Biochemist: What surface of the target does this nanobody cover?

Structural biologist: A patch made largely of loops, with some helix and strand at its edges, on ribosomal RNA small subunit methyltransferase D from Alteromonadales. All the structures and effects here are model predictions, untested by experiment.

Biochemist: These are the sequences, numbered sequentially rather than by an antibody scheme.

Target: MARLSSRKHSNQSNKSNNGSGQVRIIAGQWRGRKLKVLNSQGLRPTTDRVKETVFNWLSPYLHNSHCLDLFAGSGSLGFEALSRFASFTTFVEKDAQAAKQLKANLQVLELSSEQAKLINQDALQWLKQTPSEAYDIVFIDPPFRCELLAPSCAMLNDNGWLKPDALVYLEFENEANEPQLPANWHCIKEKQAGQVSYRLYQLT

Starting nanobody: QVQLQESGGGLVQAGGSLRLSCAASGSVTSKSVMGWYRQAPGKQREFVAISSLDRTNYAGSVKGRFTISRDNAKNTVYLQMNSLEPEDTAVYYCNVFIGRAAYWGQGTQVTVSA

Predicted structure:
Amino acid sequence: MARLSSRKHSNQSNKSNNGSGQVRIIAGQWRGRKLKVLNSQGLRPTTDRVKETVFNWLSPYLHNSHCLDLFAGSGSLGFEALSRFASFTTFVEKDAQAAKQLKANLQVLELSSEQAKLINQDALQWLKQTPSEAYDIVFIDPPFRCELLAPSCAMLNDNGWLKPDALVYLEFENEANEPQLPANWHCIKEKQAGQVSYRLYQLT
Amino acid sequence: QVQLQESGGGLVQAGGSLRLSCAASGSVTSKSVMGWYRQAPGKQREFVAISSLDRTNYAGSVKGRFTISRDNAKNTVYLQMNSLEPEDTAVYYCNVFIGRAAYWGQGTQVTVSA
């Protein structure tokens, strides 16, 4: 009796990323960890390939950084940043049900108030406040067709939320008009995947 | 303990200039992120300028007129304000961001008369 006893484990782990109820942490201290998300959030989850690309761009900057996940949703980007040793992430999420799930995931990862903060508010309203901190890295992935991208970028820049050397990650639809951004923001990385553009900007 | 002390405010006519200073002590270092904010009567405190190492950023309403600078040997941040307008009238606050907190000075009054 001669059978191959080895198992094909890697192929099956990739299939879990297509589930509408989960997001996967790709690298860092929680590599391979899966977090529960709401179905409305997870209808189009960010793929592992997209997260790998974005976090390869960010890798020189992440250690000990202060991050902002401005339209957190599932928190996929903010949690990945913490897994890769960002020192702190603020998650902003308007939807109360999504915020409740984010809070549950903070507890699952045993994140303290020294490592993460959850803000259940509209992002533009929150950005009107006087900042209690300035950020190194900001993720801006707003819901489509809500015209939130340009106002968010302007308020981040003009209201003092960004360190002068900050990096800003943007996601937007290819069909949309080119976003109007602050003049001191310079695109340093760009890629398209399907109908979405992914850009990394640096302030000068 | 962080302490910040602003100075250099005063009364000036429109078109004039002032230079604000903010002396920092305690745990503030040359790597600390420091800035200037202002608050006009009846308004929220608003951003003016921020400095980290050799990089700076400005609110759009002051860009080209105001310059933030820093003397690390004296642990002091400055705001040179040129071409002042009555709309620049406010209490000006120095701040520093350390970790997840902002620390503020007591403020210095700037009044720009027409």

Each mutant is compared with the parent, the best design so far. What happens to binding if we change the binder's phenylalanine 97 to leucine?

Structural biologist: It is predicted to get much weaker. Phe97, in CDR3, lies against the target's Ser132, Glu133 and Ala134, whereas the leucine mutant has no reliable binding pose. Leucine is hydrophobic too, but probably cannot replace the ring's broad, flat face.

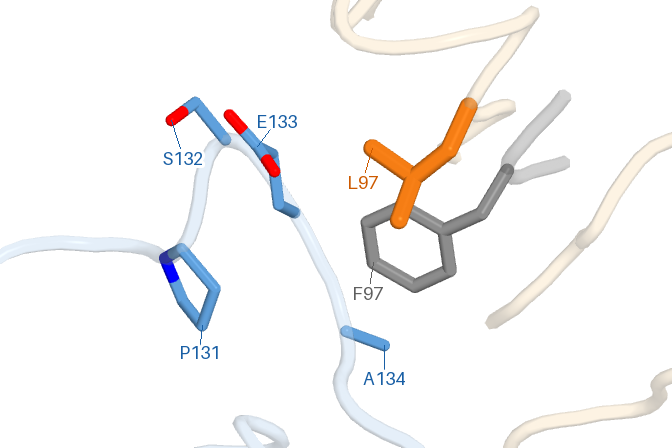
Phenylalanine 97 to leucine beside target Pro131 to Ala134, with the old side chain gray, the new one orange and target residues blue. In every panel, a dashed line is a polar contact in that particular model; a bond that most other predictions lack is treated as absent in the text.

Biochemist: Is arginine 100 to glutamate, also in CDR3, a gain-of-affinity substitution?

Structural biologist: Yes, predicted affinity improves greatly. Arg100 contacts the target's Phe88, hydrogen-bonds to its Ser113 backbone and forms a salt bridge with its Glu114. Glutamate keeps only Phe88 and adds Glu133. The binder's framework also loses contacts with target Thr130 and Asp158. Those changes don't explain the gain, but this becomes the parent.

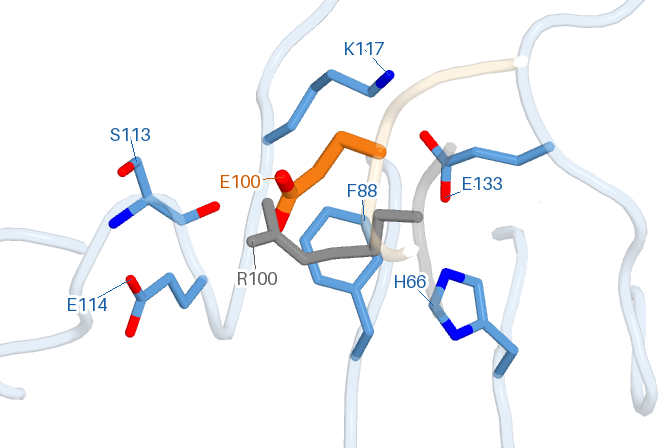
Arginine 100 to glutamate, with target Phe88, Ser113, Glu114 and Glu133.

Biochemist: I'm deciding whether to order phenylalanine 97 to tyrosine. Does it bind better or worse than the parent?

Structural biologist: Far worse, by prediction. The parent's ring spans target Pro131 through Ala134, but with tyrosine the binder cannot be placed convincingly. The extra hydroxyl may lack room or a hydrogen-bond partner.

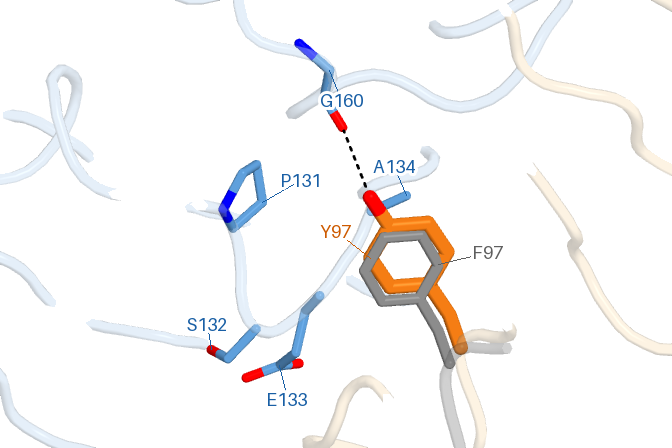
Phenylalanine 97 to tyrosine, with target Pro131 to Ala134 and Gly160.

Biochemist: Is the binder improved by alanine 102 to serine?

Structural biologist: It appears not; modelled binding worsens sharply. Ala102 in CDR3 rests against the target's Ser132, their backbones hydrogen-bonded, and the mutant has no dependable pose. Serine offers the same backbone groups, so perhaps its hydroxyl disturbs that close approach.

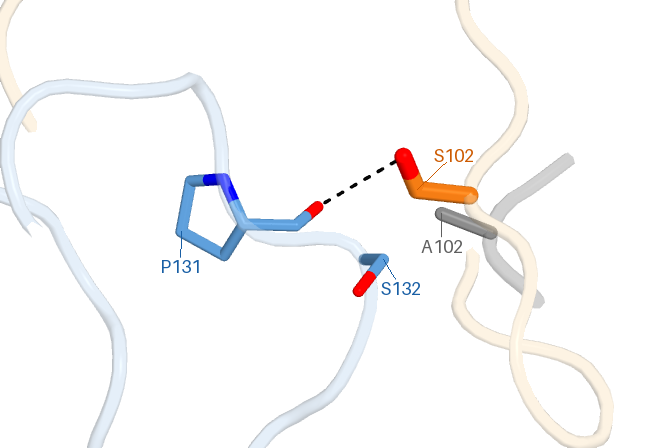
Alanine 102 to serine, with target Pro131 and Ser132.

Biochemist: What happens if we go with glycine 99 to glutamine?

Structural biologist: Nothing really; predicted binding is roughly unchanged. This CDR3 glycine only grazes the target's His66 and Glu133, and glutamine finds no lasting partner, which suggests a peripheral position. The parent stays.

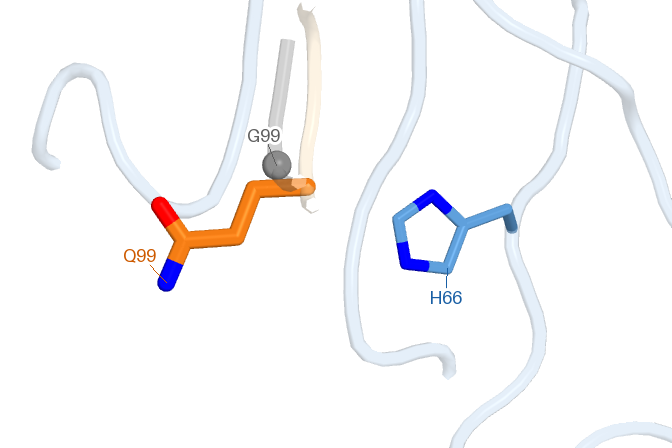
Glycine 99 to glutamine, with target His66.

Biochemist: Does arginine 55 to alanine, in CDR2, gain affinity?

Structural biologist: No, it greatly reduces computed affinity. Arg55 lies along the target's Pro164 and Asp165, forming a salt bridge with the aspartate. With alanine, no credible pose emerges. Both reach and positive charge are removed, and either could matter.

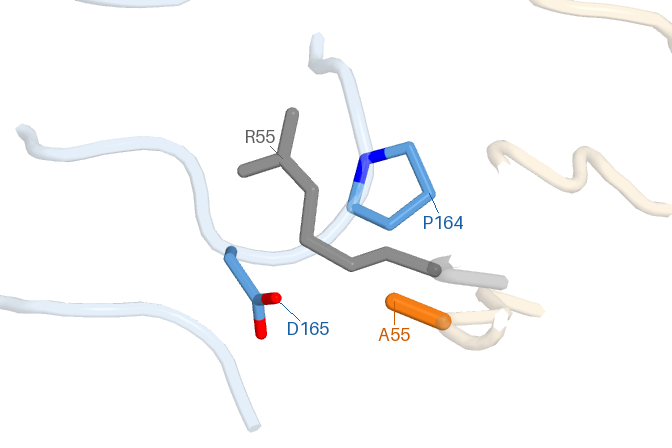
Arginine 55 to alanine, with target Pro164 and Asp165.

Biochemist: Suppose I order phenylalanine 97 to serine. Better or worse than the parent?

Structural biologist: Worse; expected binding drops steeply. The ring's contacts with target Pro131 through Ala134 give way to an uncertain pose. A small polar side chain presumably leaves that stretch uncovered.

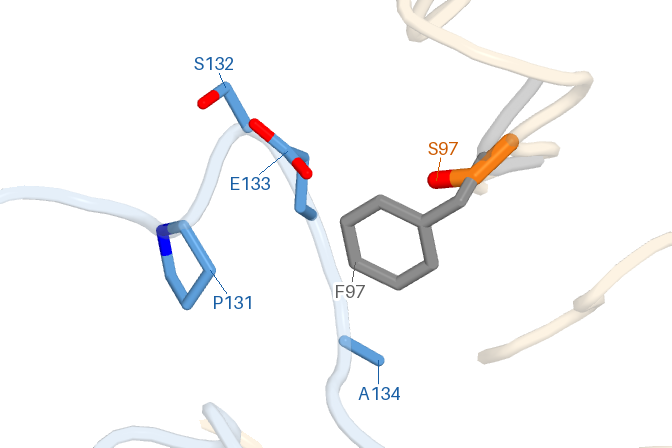
Phenylalanine 97 to serine, laid onto the parent's pose, with target Pro131 to Ala134.

Biochemist: Is the binder improved by serine 52 to lysine?

Structural biologist: Apparently not; predicted binding is much poorer. Ser52 in CDR2 sits against the target's Pro164, and the lysine mutant has no trustworthy pose. Target Asp165 nearby might suit a positive charge, but the long side chain is probably too much for this spot.

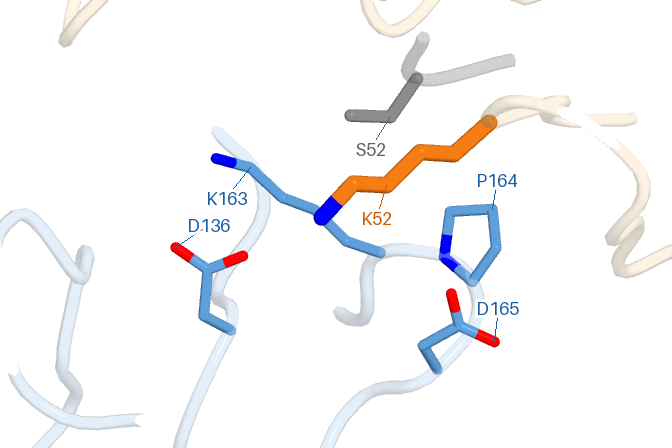
Serine 52 to lysine, with target Asp136, Lys163, Pro164 and Asp165.

Biochemist: What does phenylalanine 97 to lysine do to binding?

Structural biologist: It gets far weaker in the prediction. The ring's fit along target Pro131 through Ala134 is gone, with no clear pose in its place. Although that stretch includes Glu133, a flexible, charged chain seems no substitute for the ring's shape.

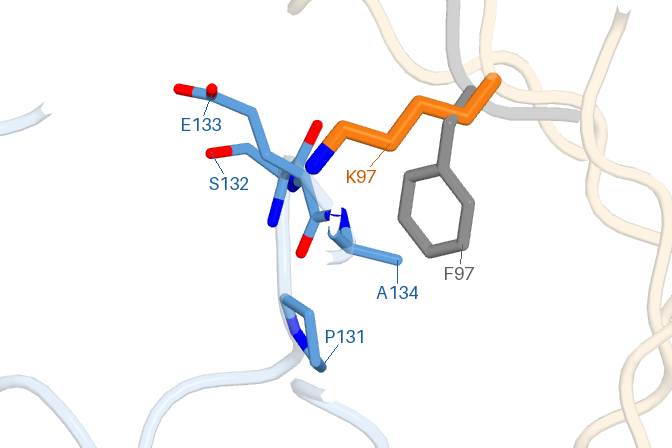
Phenylalanine 97 to lysine, laid onto the parent's pose, with target Pro131 to Ala134.

Biochemist: Is glutamate 100 to asparagine a gain-of-affinity substitution?

Structural biologist: No, computed affinity is about the same. Asparagine keeps the contacts with target Phe88 and Glu133 and adds a hydrogen bond to the target's Ser113 backbone. So the negative charge seems dispensable, and the extra bond brings no evident benefit. Glutamate stays.

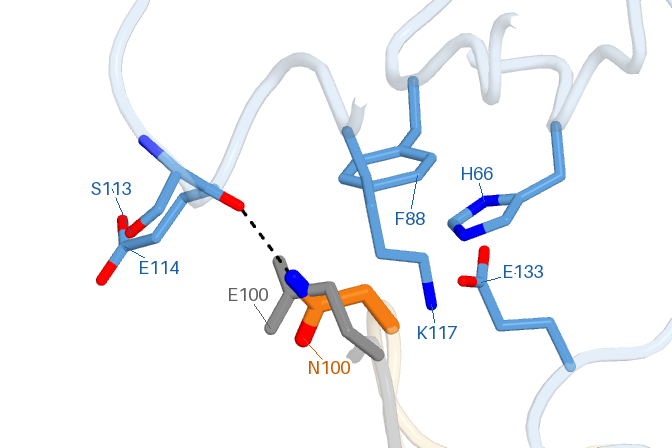
Glutamate 100 to asparagine, with target Phe88, Ser113 and Glu133.

Biochemist: If I order threonine 56 to asparagine, should it bind better or worse?

Structural biologist: Worse; predicted binding drops. Both residues merely brush the target's Pro164, so the contacts don't account for it. Threonine's branched side chain might help shape CDR2, but that is conjecture.

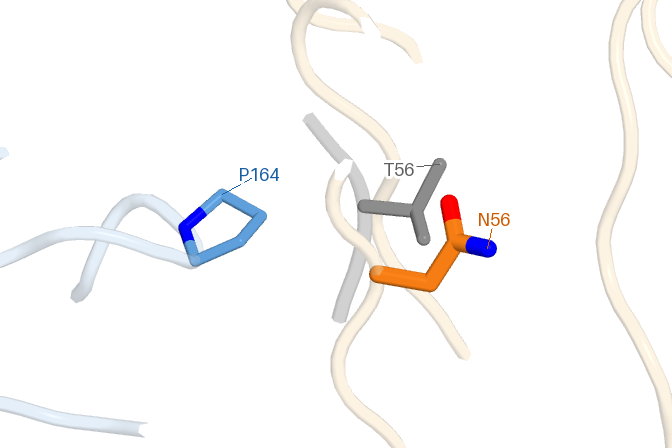
Threonine 56 to asparagine, with target Pro164.

Biochemist: Is the binder improved by glutamate 100 to histidine?

Structural biologist: It appears so, and the predicted gain is large. Glutamate touches the target's Phe88 and Glu133; histidine keeps Phe88, reaches Glu114 and hydrogen-bonds to Glu133. Its ring plausibly suits an aromatic neighbour while donating a hydrogen bond to an acidic one. The binder's Ala102 loses its contact and backbone bond with target Ser132, yet this is the new parent.

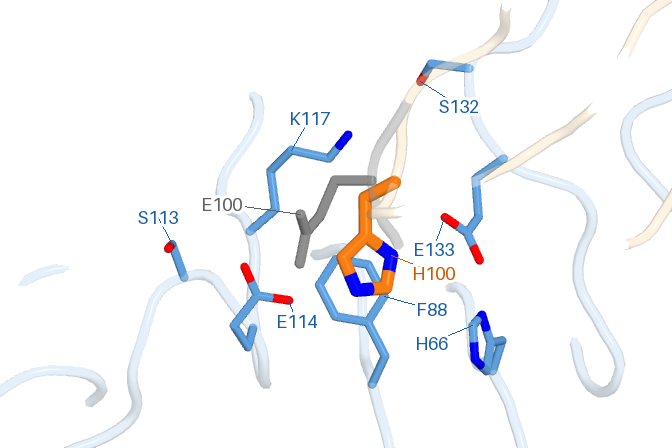
Glutamate 100 to histidine, with target Phe88, Glu114, Ser132 and Glu133.

Biochemist: What happens with serine 52 to arginine?

Structural biologist: Modelled binding gets much weaker. Arginine keeps serine's contact with target Pro164 and adds a salt bridge to Asp165, but the binder shifts. Its Tyr37 loses target Pro131 and a hydrogen bond to the Gly160 backbone, and its Phe47 loses target Asn159. New contacts, from binder Val33 to target Pro164 and from Tyr37 to target Asp158 and Gly160, apparently don't compensate. As with lysine, bulk looks like the problem.

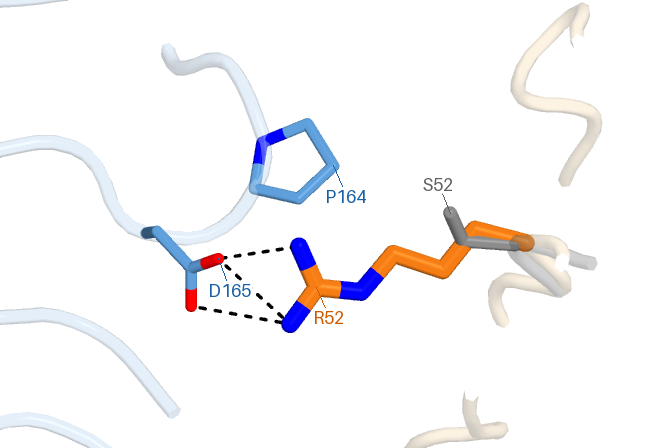
Serine 52 to arginine, with the parent laid onto the new pose, beside target Pro164 and Asp165.

Biochemist: Does alanine 101 to arginine, in CDR3, raise affinity?

Structural biologist: No, predicted affinity falls a long way. In this parent, Ala101 makes the backbone hydrogen bond with target Ser132. Arginine hardly reaches that serine, and the bond returns to the binder's Ala102. The larger side chain may force the loop into a less favorable arrangement.

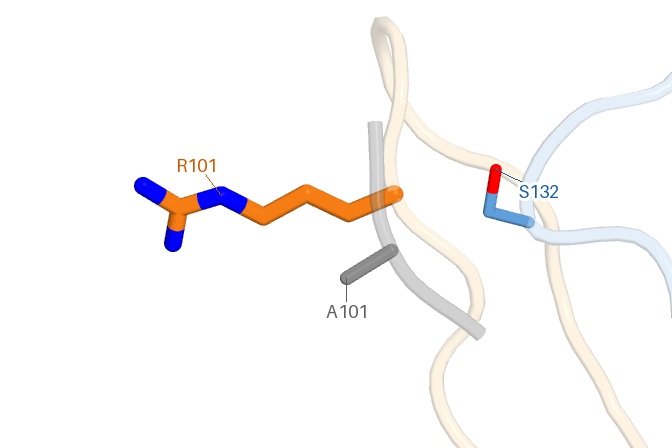
Alanine 101 to arginine, with target Ser132.

Biochemist: And if I order histidine 100 to serine, does it bind better or worse?

Structural biologist: Much worse, the prediction says. Serine still touches target Phe88 and Glu133, but loses the Glu114 contact and the hydrogen bond to Glu133. The binder's Ala101 also loses its backbone bond to target Ser132, which Ala102 now touches. Histidine may therefore help position the loop as well as making its own contacts.

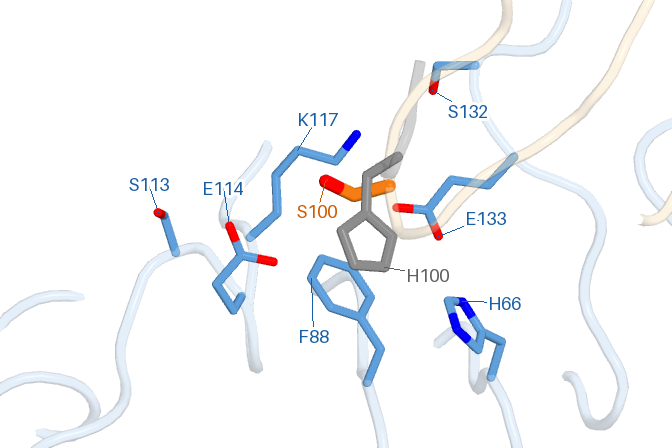
Histidine 100 to serine, with target Phe88, Glu114, Ser132 and Glu133.

Biochemist: Which design is best overall?

Structural biologist: The histidine 100 mutant. Its only difference from the start is arginine 100 to histidine, reached by way of glutamate. It is predicted to bind far better, with a confidently modelled interface.

Final nanobody: QVQLQESGGGLVQAGGSLRLSCAASGSVTSKSVMGWYRQAPGKQREFVAISSLDRTNYAGSVKGRFTISRDNAKNTVYLQMNSLEPEDTAVYYCNVFIGHAAYWGQGTQVTVSA

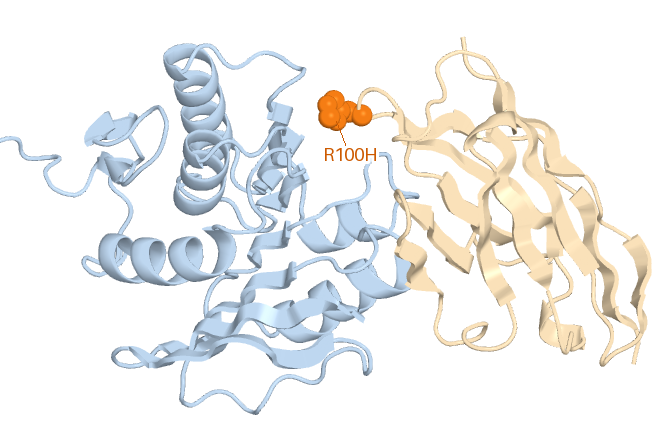
The final complex, with the target pale blue, the binder pale orange and the changed side chain, His100, as orange spheres.

Biochemist: So what does this target want from a binder?

Structural biologist: In CDR3, the predictions favor phenylalanine at 97, covering target Pro131 through Ala134; leucine, tyrosine, serine and lysine all fare much worse. They favor histidine at 100, beside target Phe88 and Glu114 and hydrogen-bonded to Glu133. Alanines at 101 and 102 suit the backbone pairing with target Ser132, while position 99 tolerates glutamine.

In CDR2, they favor a small residue at 52 against target Pro164, arginine at 55 paired with target Asp165, and threonine over asparagine at 56. The binder's Val33, Tyr37, Phe47, Ile50, Asn57 and Trp104 complete the interface, though no mutant probes them.

They argue against long, basic side chains at 52 and 101, and against trusting a salt bridge alone: arginine makes one at 52, 55 and 100, yet is favored only at 55.